Side-chain replacements in an antibody Fv against a bacterial Aha1-like protein

The target is a bacterial Activator of Hsp90 ATPase homologue 1/2-like C-terminal domain-containing protein.

Target sequence: MKISIEAHIEQEIEAVWWAWNDPDCIARWNAASSDWHTTGSRVDLVVGGRFCHHMAAKDGSAGFDFTGTFTRVEAPTRLSFVMDDGREVDVQFASEPGGTWVQETFDAETSHTPAQQQAGWQGILDNFKRYVEAAG

Starting Fv: VH: QVQLVQSGAEVKKPGSSVKVSCKASGGSFTNNYIHWVRQAPGQGLEWIGRIMPGDDETNYNQKFKGRATITADKSTSTAYMELSSLRSEDTAVYYCARGGISRPGSLSYWGQGTLVTVSS VL: QIQLTQSPSSLSASVGDRVTITCSASSSFGTLYWYQQKPGKAPKAWIYYASQLESGVPSRFSGSGSGTDYTLTISSLQPEDFATYYCQQYDGGLYTFGGGTKVEIK

Computed backbone of the complex, before any changes:
Amino acid sequence: MKISIEAHIEQEIEAVWWAWNDPDCIARWNAASSDWHTTGSRVDLVVGGRFCHHMAAKDGSAGFDFTGTFTRVEAPTRLSFVMDDGREVDVQFASEPGGTWVQETFDAETSHTPAQQQAGWQGILDNFKRYVEAAG
Amino acid sequence: QVQLVQSGAEVKKPGSSVKVSCKASGGSFTNNYIHWVRQAPGQGLEWIGRIMPGDDETNYNQKFKGRATITADKSTSTAYMELSSLRSEDTAVYYCARGGISRPGSLSYWGQGTLVTVSS
Amino acid sequence: QIQLTQSPSSLSASVGDRVTITCSASSSFGTLYWYQQKPGKAPKAWIYYASQLESGVPSRFSGSGSGTDYTLTISSLQPEDFATYYCQQYDGGLYTFGGGTKVEIK
């Protein structure tokens, strides 16, 4: 089962693409709330390359790794990867009036409802949107 | 559009401190890292540290930890680097720099440099 | 903490020559940046993410590499290319520059 989320981002496609993939940017935007942050980001942005983002509570109470392997890297329009649990993700970027459209489509996991997963992933995408638009 | 303008050259005695300023204009001051990089005469580039002015997050090159202090004043859009316990080998041009919007890990904007001379 | 080793530290070349500069990282990290600096001037961002040219950089420049080994190549050296070139990498918010490669006119 696949779930799709999207955003319109008021920045040019190259800014959106590189903010998505730059570990320094990822460390700033890849958090569900202000109580969490991403540390130890690594990105090898080629087909077959690996990424690893350590996501942690700022108080040190919890943490986990978001890891996977890129299967498609077509700058600045298309990015695909498989997470280490086998779930596939596809990200599309397109120029449109006033900015960049981003769509993220991912395989659902079984331990949460589709609606819960959609809300969680959309929340992070919305945080990415806020990050990219503020860095103007 | 983005501009970084630094304070003027300084001559300091060994053991003293120096504080160099970097006034930013254009772009978002609070949402972009400001970096400090130095270059001794005839030598390469040496990264000192950085600050995110919006929340004062800093990172330092371990070589300078304990001697360098990087701060920011949001009301004036100005970053500062203070280096204490100066020695003759601290004689260098000190640059501030900022990442580009579309590739923030690439230092795309640089100040003009501030020469700091440490001599007795 | 990443260490970057550039090679050579200096070279002499003629207009029209093919020039290759290398940068080796002490650990595998998937991104690297290049800068050009002329005497008395601040550095200029030149190549980002190993191979992507900054705006205004001539197409005779190229970058390649991944993991620990990276190169900057000038396919046909021009008079304006005489400068010092630095590589740069970062990990966990800590930035490191290579020692530089000075390209001089023969």

The structures and binding effects described here may be plausible, but all are computed and none is measured.

The first variant, VH M52Q in CDR-H2 (numbering each chain sequentially), ranks far worse than the starting design, which serves as the reference. VH Met52 lies against target Arg28, and with glutamine there the calculation finds no reliable arrangement of the complex. The two side chains are similar in length, so the likely problem is that a polar amide makes a poorer packing surface for the arginine.

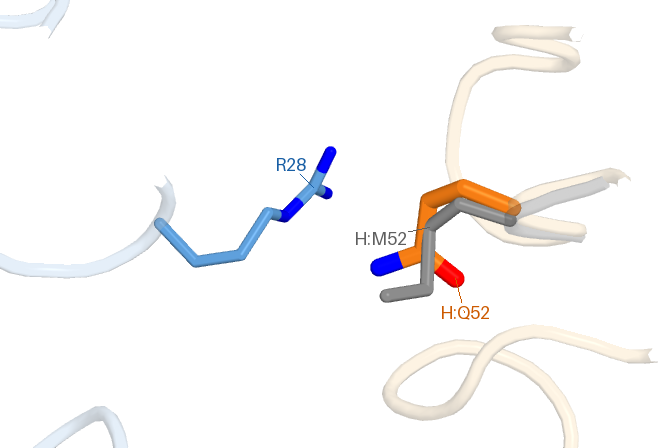
VH M52Q overlaid on the reference pose, with the old side chain in gray, the new one in orange and target Arg28 in blue. Throughout, dashed lines are the polar contacts of just the one model drawn; the discussion ignores those that don't recur across predictions.

VL Y95V, in CDR-L3, is predicted to impair binding severely. VL Tyr95 hydrogen-bonds to target Asp24, whereas the valine variant cannot be placed with confidence. Valine has neither the reach nor the hydroxyl of tyrosine, which suggests that this carboxylate needs a donor extended toward it.

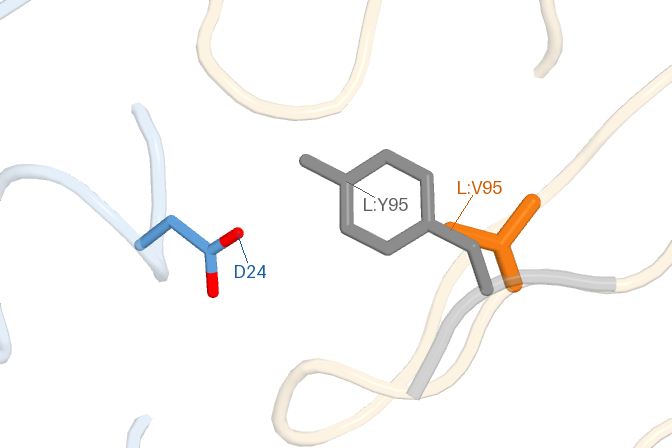
VL Y95V beside target Asp24.

With VH R50Q + VL Y49Q, predicted binding is weaker. In the reference, VH Arg50 of CDR-H2 forms a salt bridge with target Asp24, while VL Tyr49 of CDR-L2 rests against target Trp18 and Asp22 and hydrogen-bonds to the latter. Glutamine supplies neither the charge nor the ring. The variant's geometry is uncertain, and either loss could be responsible.

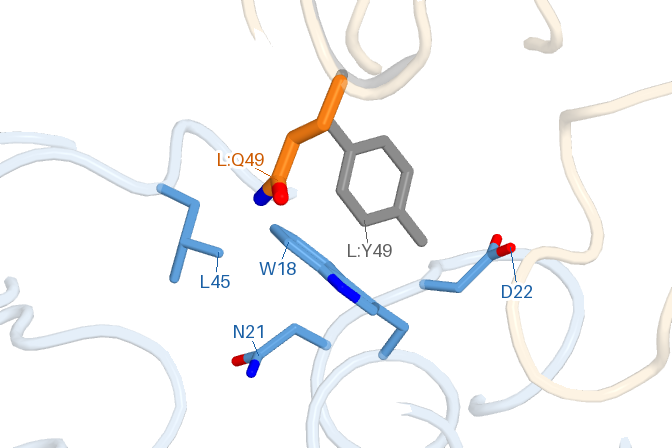
VL Y49Q overlaid on the reference pose, near target Trp18, Asn21, Asp22 and Leu45.

The calculation strongly disfavors VH S28D + VH M52I. VH Ser28 in CDR-H1 makes a main-chain hydrogen bond with target Gly136, which aspartate could in principle keep, but no dependable model emerges. The added charge may be unwelcome, or the β-branched isoleucine may fit target Arg28 less well than flexible methionine does.

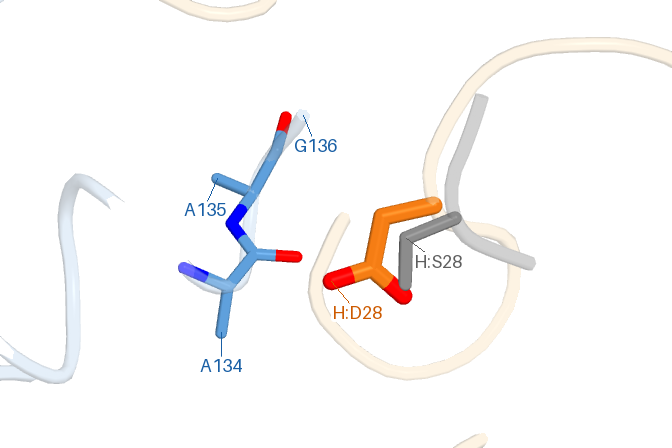
VH S28D on the reference pose, with target Ala134, Ala135 and Gly136.

VH N31V + VH S102K + VL Y95A ranks far worse, and its binding mode is unresolved. It removes the side chains behind the hydrogen bonds from VH Asn31 to the target Ala134 backbone and from VL Tyr95 to target Asp24. It also puts a charge where VH Ser102 of CDR-H3 meets target Ala15. Given the valine result, losing the tyrosine could be enough, although it is not isolated here.

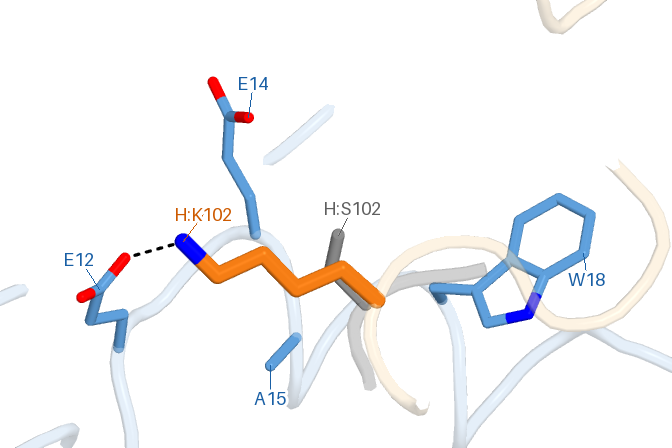
VH S102K among target Glu12, Glu14, Ala15 and Trp18.

The CDR-L3 pair VL Y90M + VL G93R is predicted to destabilize the complex greatly. VL Tyr90 hydrogen-bonds to target Asp22 and the Asp24 backbone, while VL Gly93 only grazes Asp24. Methionine cannot reproduce the hydroxyl's bonds, and arginine adds bulk where the loop had no side chain. Without a trustworthy structure, both explanations remain open.

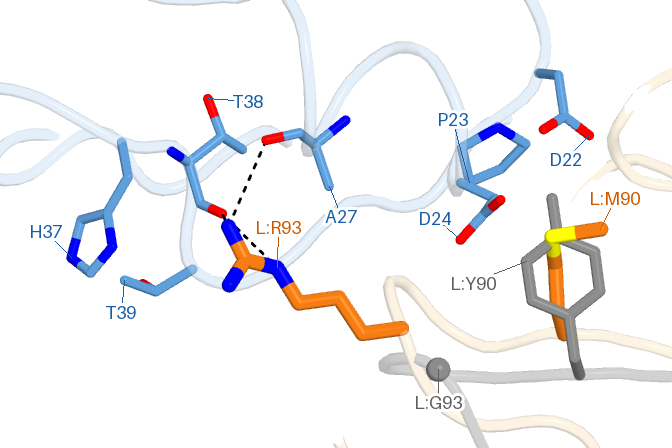
VL Y90M + VL G93R, with target Asp22 to Asp24 and His37 to Thr39.

For VH N32D + VH E57R + VH P104G, predicted binding is much weaker. VH Asn32 only brushes the target's C-terminus, but VH Glu57 forms a salt bridge with target Arg28, and VH Pro104 sits against target Asp22 and Cys25. The variant has no well-defined placement. Reversing the charge should repel the arginine, and exchanging proline for glycine probably loosens CDR-H3 as well as removing packing surface.

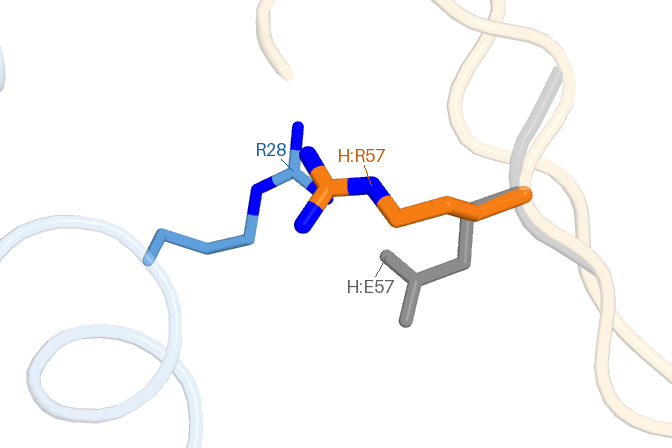
VH E57R superposed on the reference pose next to target Arg28.

VH I101L in CDR-H3 leaves the ranking essentially unchanged, so the starting design remains the reference. Isoleucine contacts target Gly136, and leucine reaches Ala135 as well. Nearby, VH Ser28 and VH Asn32 pick up target Ala135, and VH Ser102 meets target Glu14. These additions bring no clear benefit, so more contacts do not necessarily make a better design.

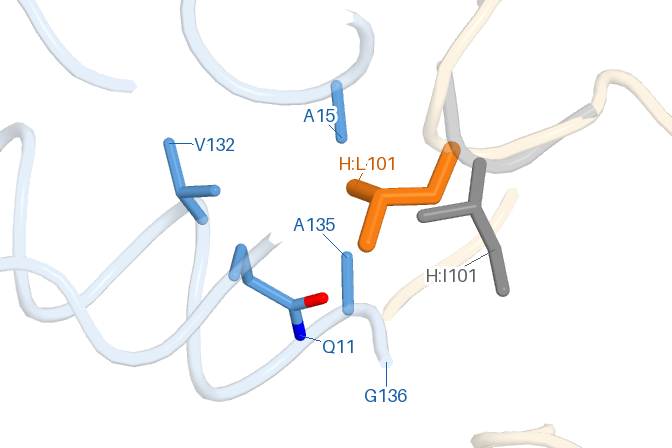
VH I101L with target Gln11, Ala15, Val132, Ala135 and Gly136.

VH M52Y ranks better and becomes the reference. Tyrosine lies against target Arg28 just as methionine did, so the gain does not come from an identifiable new partner. A reasonable inference is that a broad aromatic face suits arginine better, perhaps through a cation–π interaction. That would also fit the poor showing of glutamine and of the pair containing isoleucine.

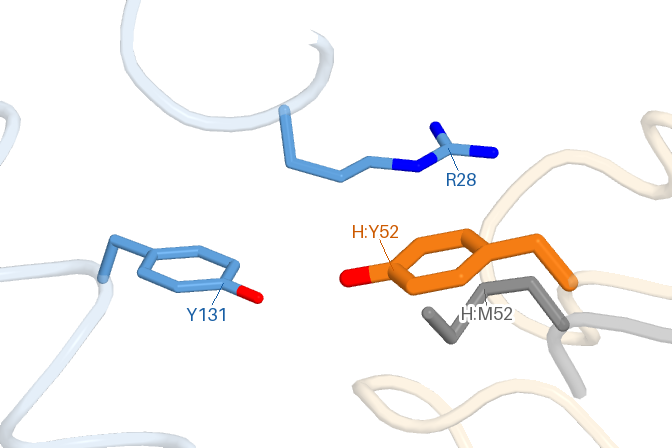
VH M52Y with target Arg28 and Tyr131.

On this background, VH Y52D + VL Y90F is heavily disfavored by the calculation. No convincing complex is obtained. Aspartate might seem a natural partner for target Arg28, but it gives up the ring and adds negative charge close to VH Asp55 and VH Glu57. Phenylalanine, meanwhile, lacks the hydroxyl with which VL Tyr90 bonds to target Asp22. The two effects cannot be separated.

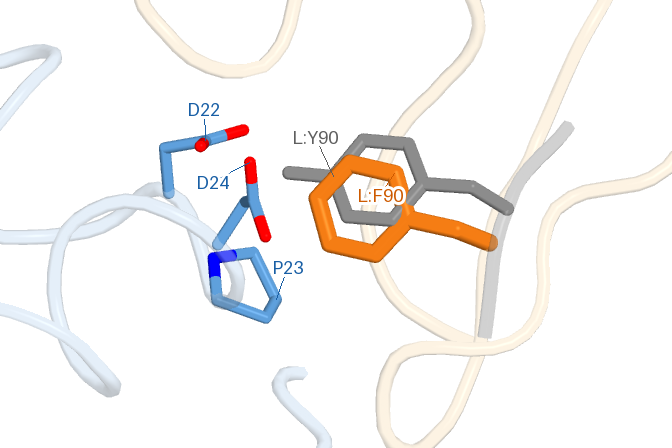
VL Y90F beside target Asp22, Pro23 and Asp24.

VH D55Y + VH S102L ranks far below the reference. The first replacement removes a CDR-H2 salt bridge to target Arg28, and the second enlarges the side chain facing target Ala15. Losing the charge pair is a plausible cause, but the Fv's position is too uncertain to tell whether leucine itself is tolerated.

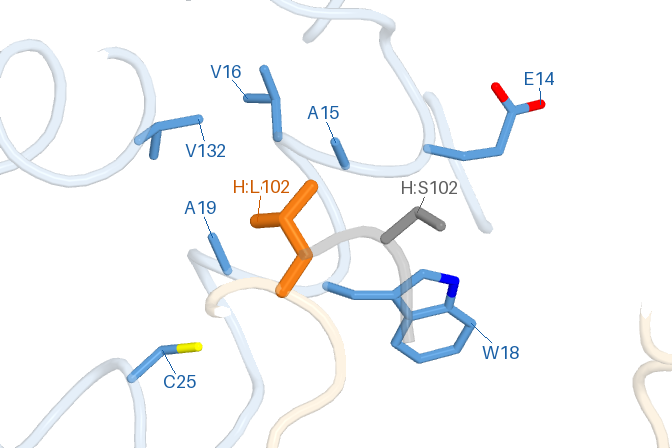
VH S102L overlaid on the reference pose, with target residues including Ala15, Trp18, Ala19 and Val132.

VH G27P + VH G100Y + VL Q52Y is predicted to improve binding, and all three replacements pass into the reference. VL Gln52 in CDR-L2 touched target Trp18 in the starting design but has no persistent contact by this stage, whereas tyrosine packs against the indole. VH Pro27, like the glycine before it, only skims target Gly136, and VH Tyr100 gains a marginal contact with target Glu12. In CDR-H1, VH Ser28 shifts its hydrogen bond from target Gly136 to the Ala134 backbone and joins VH Asn31 against target Ala135. Aromatic packing is the most direct explanation, though replacing the glycines may also stiffen their loops.

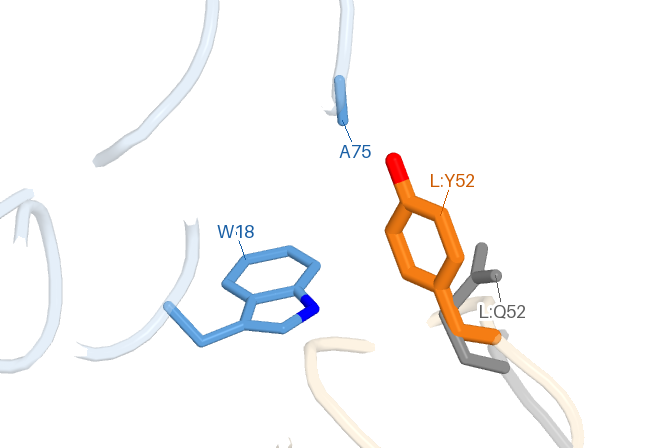
VL Q52Y with target Trp18 and Ala75.

Predicted binding weakens with VH P104I + VL Y90S. Isoleucine keeps the proline's contacts with target Asp22 and Cys25 but loses the one it now makes with Trp18. Serine makes no lasting contact where VL Tyr90 bonded to target Asp22 and covered Pro23 and Asp24. It is probably too short to reach, although either replacement could contribute to the decline.

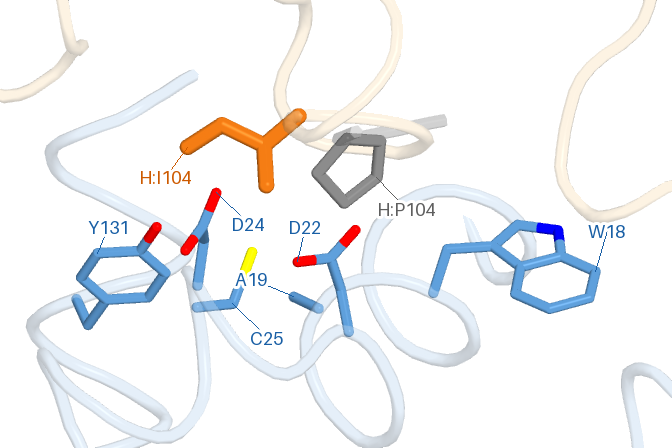
VH P104I with target residues including Trp18, Asp22, Asp24 and Cys25.

VL Y49K + VL D91W + VL Y95N is predicted to destabilize the complex severely. Each original residue has a defined role: VL Tyr49 engages target Trp18 and Asp22, VL Asp91 forms a salt bridge with target Arg42, and VL Tyr95 bonds to target Asp24. The variant yields no reliable structure, perhaps because so much of the VL contact surface changes at once.

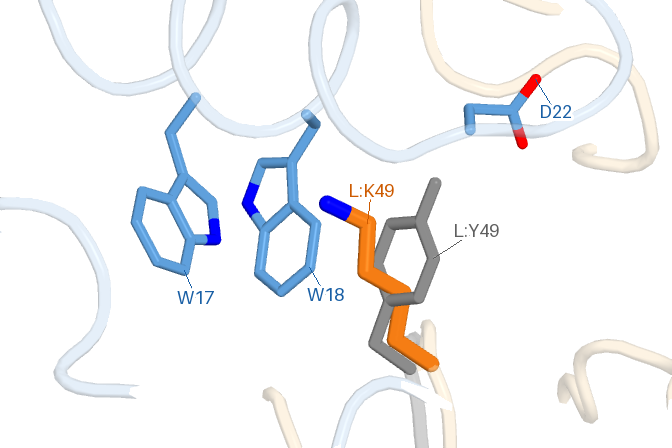
VL Y49K on the reference pose, near target Trp17, Trp18 and Asp22.

The calculation favors VH S102F + VH G105S, and this CDR-H3 pair is carried forward. Where serine met only target Ala15, VH Phe102 nestles among target Gln11, Ala15, Trp18, Ala19, Val132 and Ala135, and its main chain bonds to that of Ala19. The ring appears to fill a largely nonpolar patch between helices. VH Ser105 turns a glancing contact with target Asp22 into backbone and side-chain hydrogen bonds, and also touches target Pro23. Neighboring CDR-H3 residues gain packing on target Trp18 and Asp24, while CDR-H1 gives up some contacts with target Ala134 and Ala135. Both replacements look useful, but neither is tested alone.

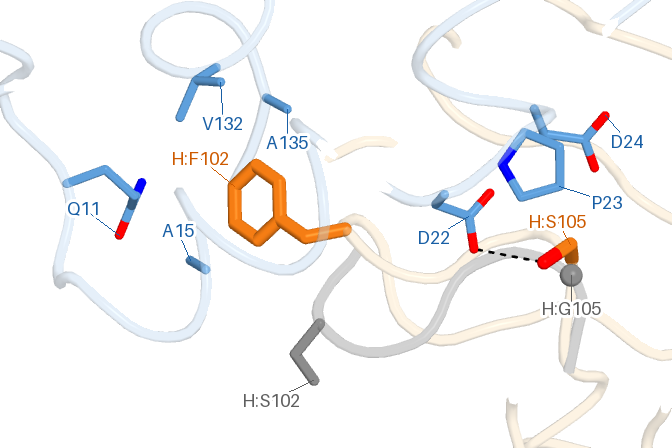
VH S102F + VH G105S, with the previous binder overlaid on the new pose and target residues including Ala15, Asp22, Pro23 and Val132.

VL Y90N is predicted to stabilize the complex and is kept. In the current reference, VL Tyr90 lies against target Pro23 and Asp24 and hydrogen-bonds to Asp24. Asparagine retains that bond without the packing. Elsewhere, VL Tyr49 and VL Tyr52 regain target Trp18 as VH Tyr100 leaves it, and hydrogen bonds from VH Ser28 to target Gly136 and from VH Tyr33 to target Arg28 are lost. A compact donor may let VL settle more comfortably while still reaching the carboxylate. Methionine and phenylalanine lack such a donor and serine is shorter, though each was tried alongside another replacement and in an earlier background.

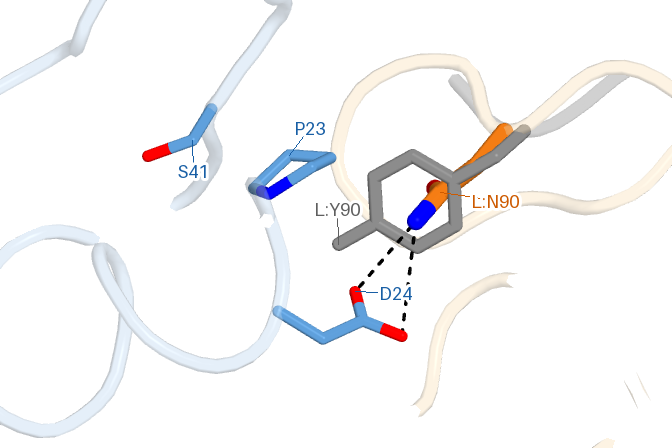
VL Y90N with target Pro23, Asp24 and Ser41.

The best design therefore carries VH G27P + VH M52Y + VH G100Y + VH S102F + VH G105S + VL Q52Y + VL Y90N. It ranks far better than the start, and its interface is modelled with confidence.

Final Fv: VH: QVQLVQSGAEVKKPGSSVKVSCKASGPSFTNNYIHWVRQAPGQGLEWIGRIYPGDDETNYNQKFKGRATITADKSTSTAYMELSSLRSEDTAVYYCARGYIFRPSSLSYWGQGTLVTVSS VL: QIQLTQSPSSLSASVGDRVTITCSASSSFGTLYWYQQKPGKAPKAWIYYASYLESGVPSRFSGSGSGTDYTLTISSLQPEDFATYYCQQNDGGLYTFGGGTKVEIK

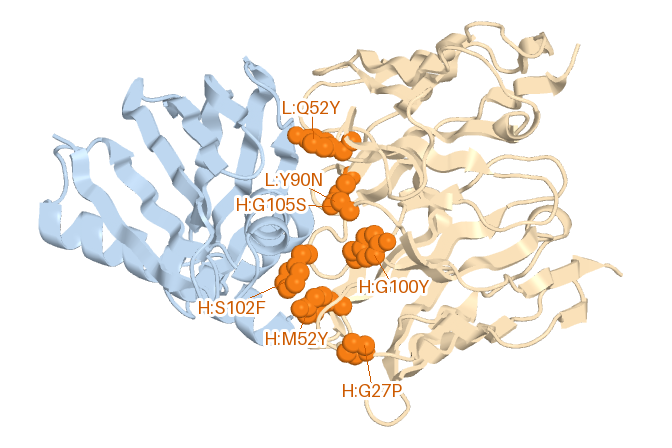
The whole final complex, with the target in pale blue, the binder in pale orange and side chains that differ from the start as orange spheres.

The predictions favor a binder that surrounds target Asp22 and Asp24 with hydrogen-bond donors. VH Ser105 and VL Tyr49 serve the first, while VH Arg50, VL Asn90 and VL Tyr95 serve the second, and VH Pro104 rests against both. Target Arg28 is best matched by rings at VH 33 and 52 together with carboxylates at VH 55 and 57. Target Arg42 has a similar pairing in VL Phe29 and VL Asp91.

For the nonpolar surface, the preferred design gathers tyrosines at VL 48, 49 and 52 around target Trp18 and sets a large aromatic side chain at VH 102 against target Ala15, Ala19 and Val132. Isoleucine and leucine do about equally well at VH 101, and the CDR-H1 contacts with the target's C-terminus shift from one favored design to the next.

The clearest things to avoid, because each is tested alone, are glutamine in place of the packing residue at VH 52 and valine in place of the long donor at VL 95. The combined variants argue, less directly, against removing or reversing the charges that pair with target Asp24, Arg28 and Arg42, giving up the ring at VL 49 or the proline at VH 104, and leaving VL 90 without a donor that reaches the target's aspartates.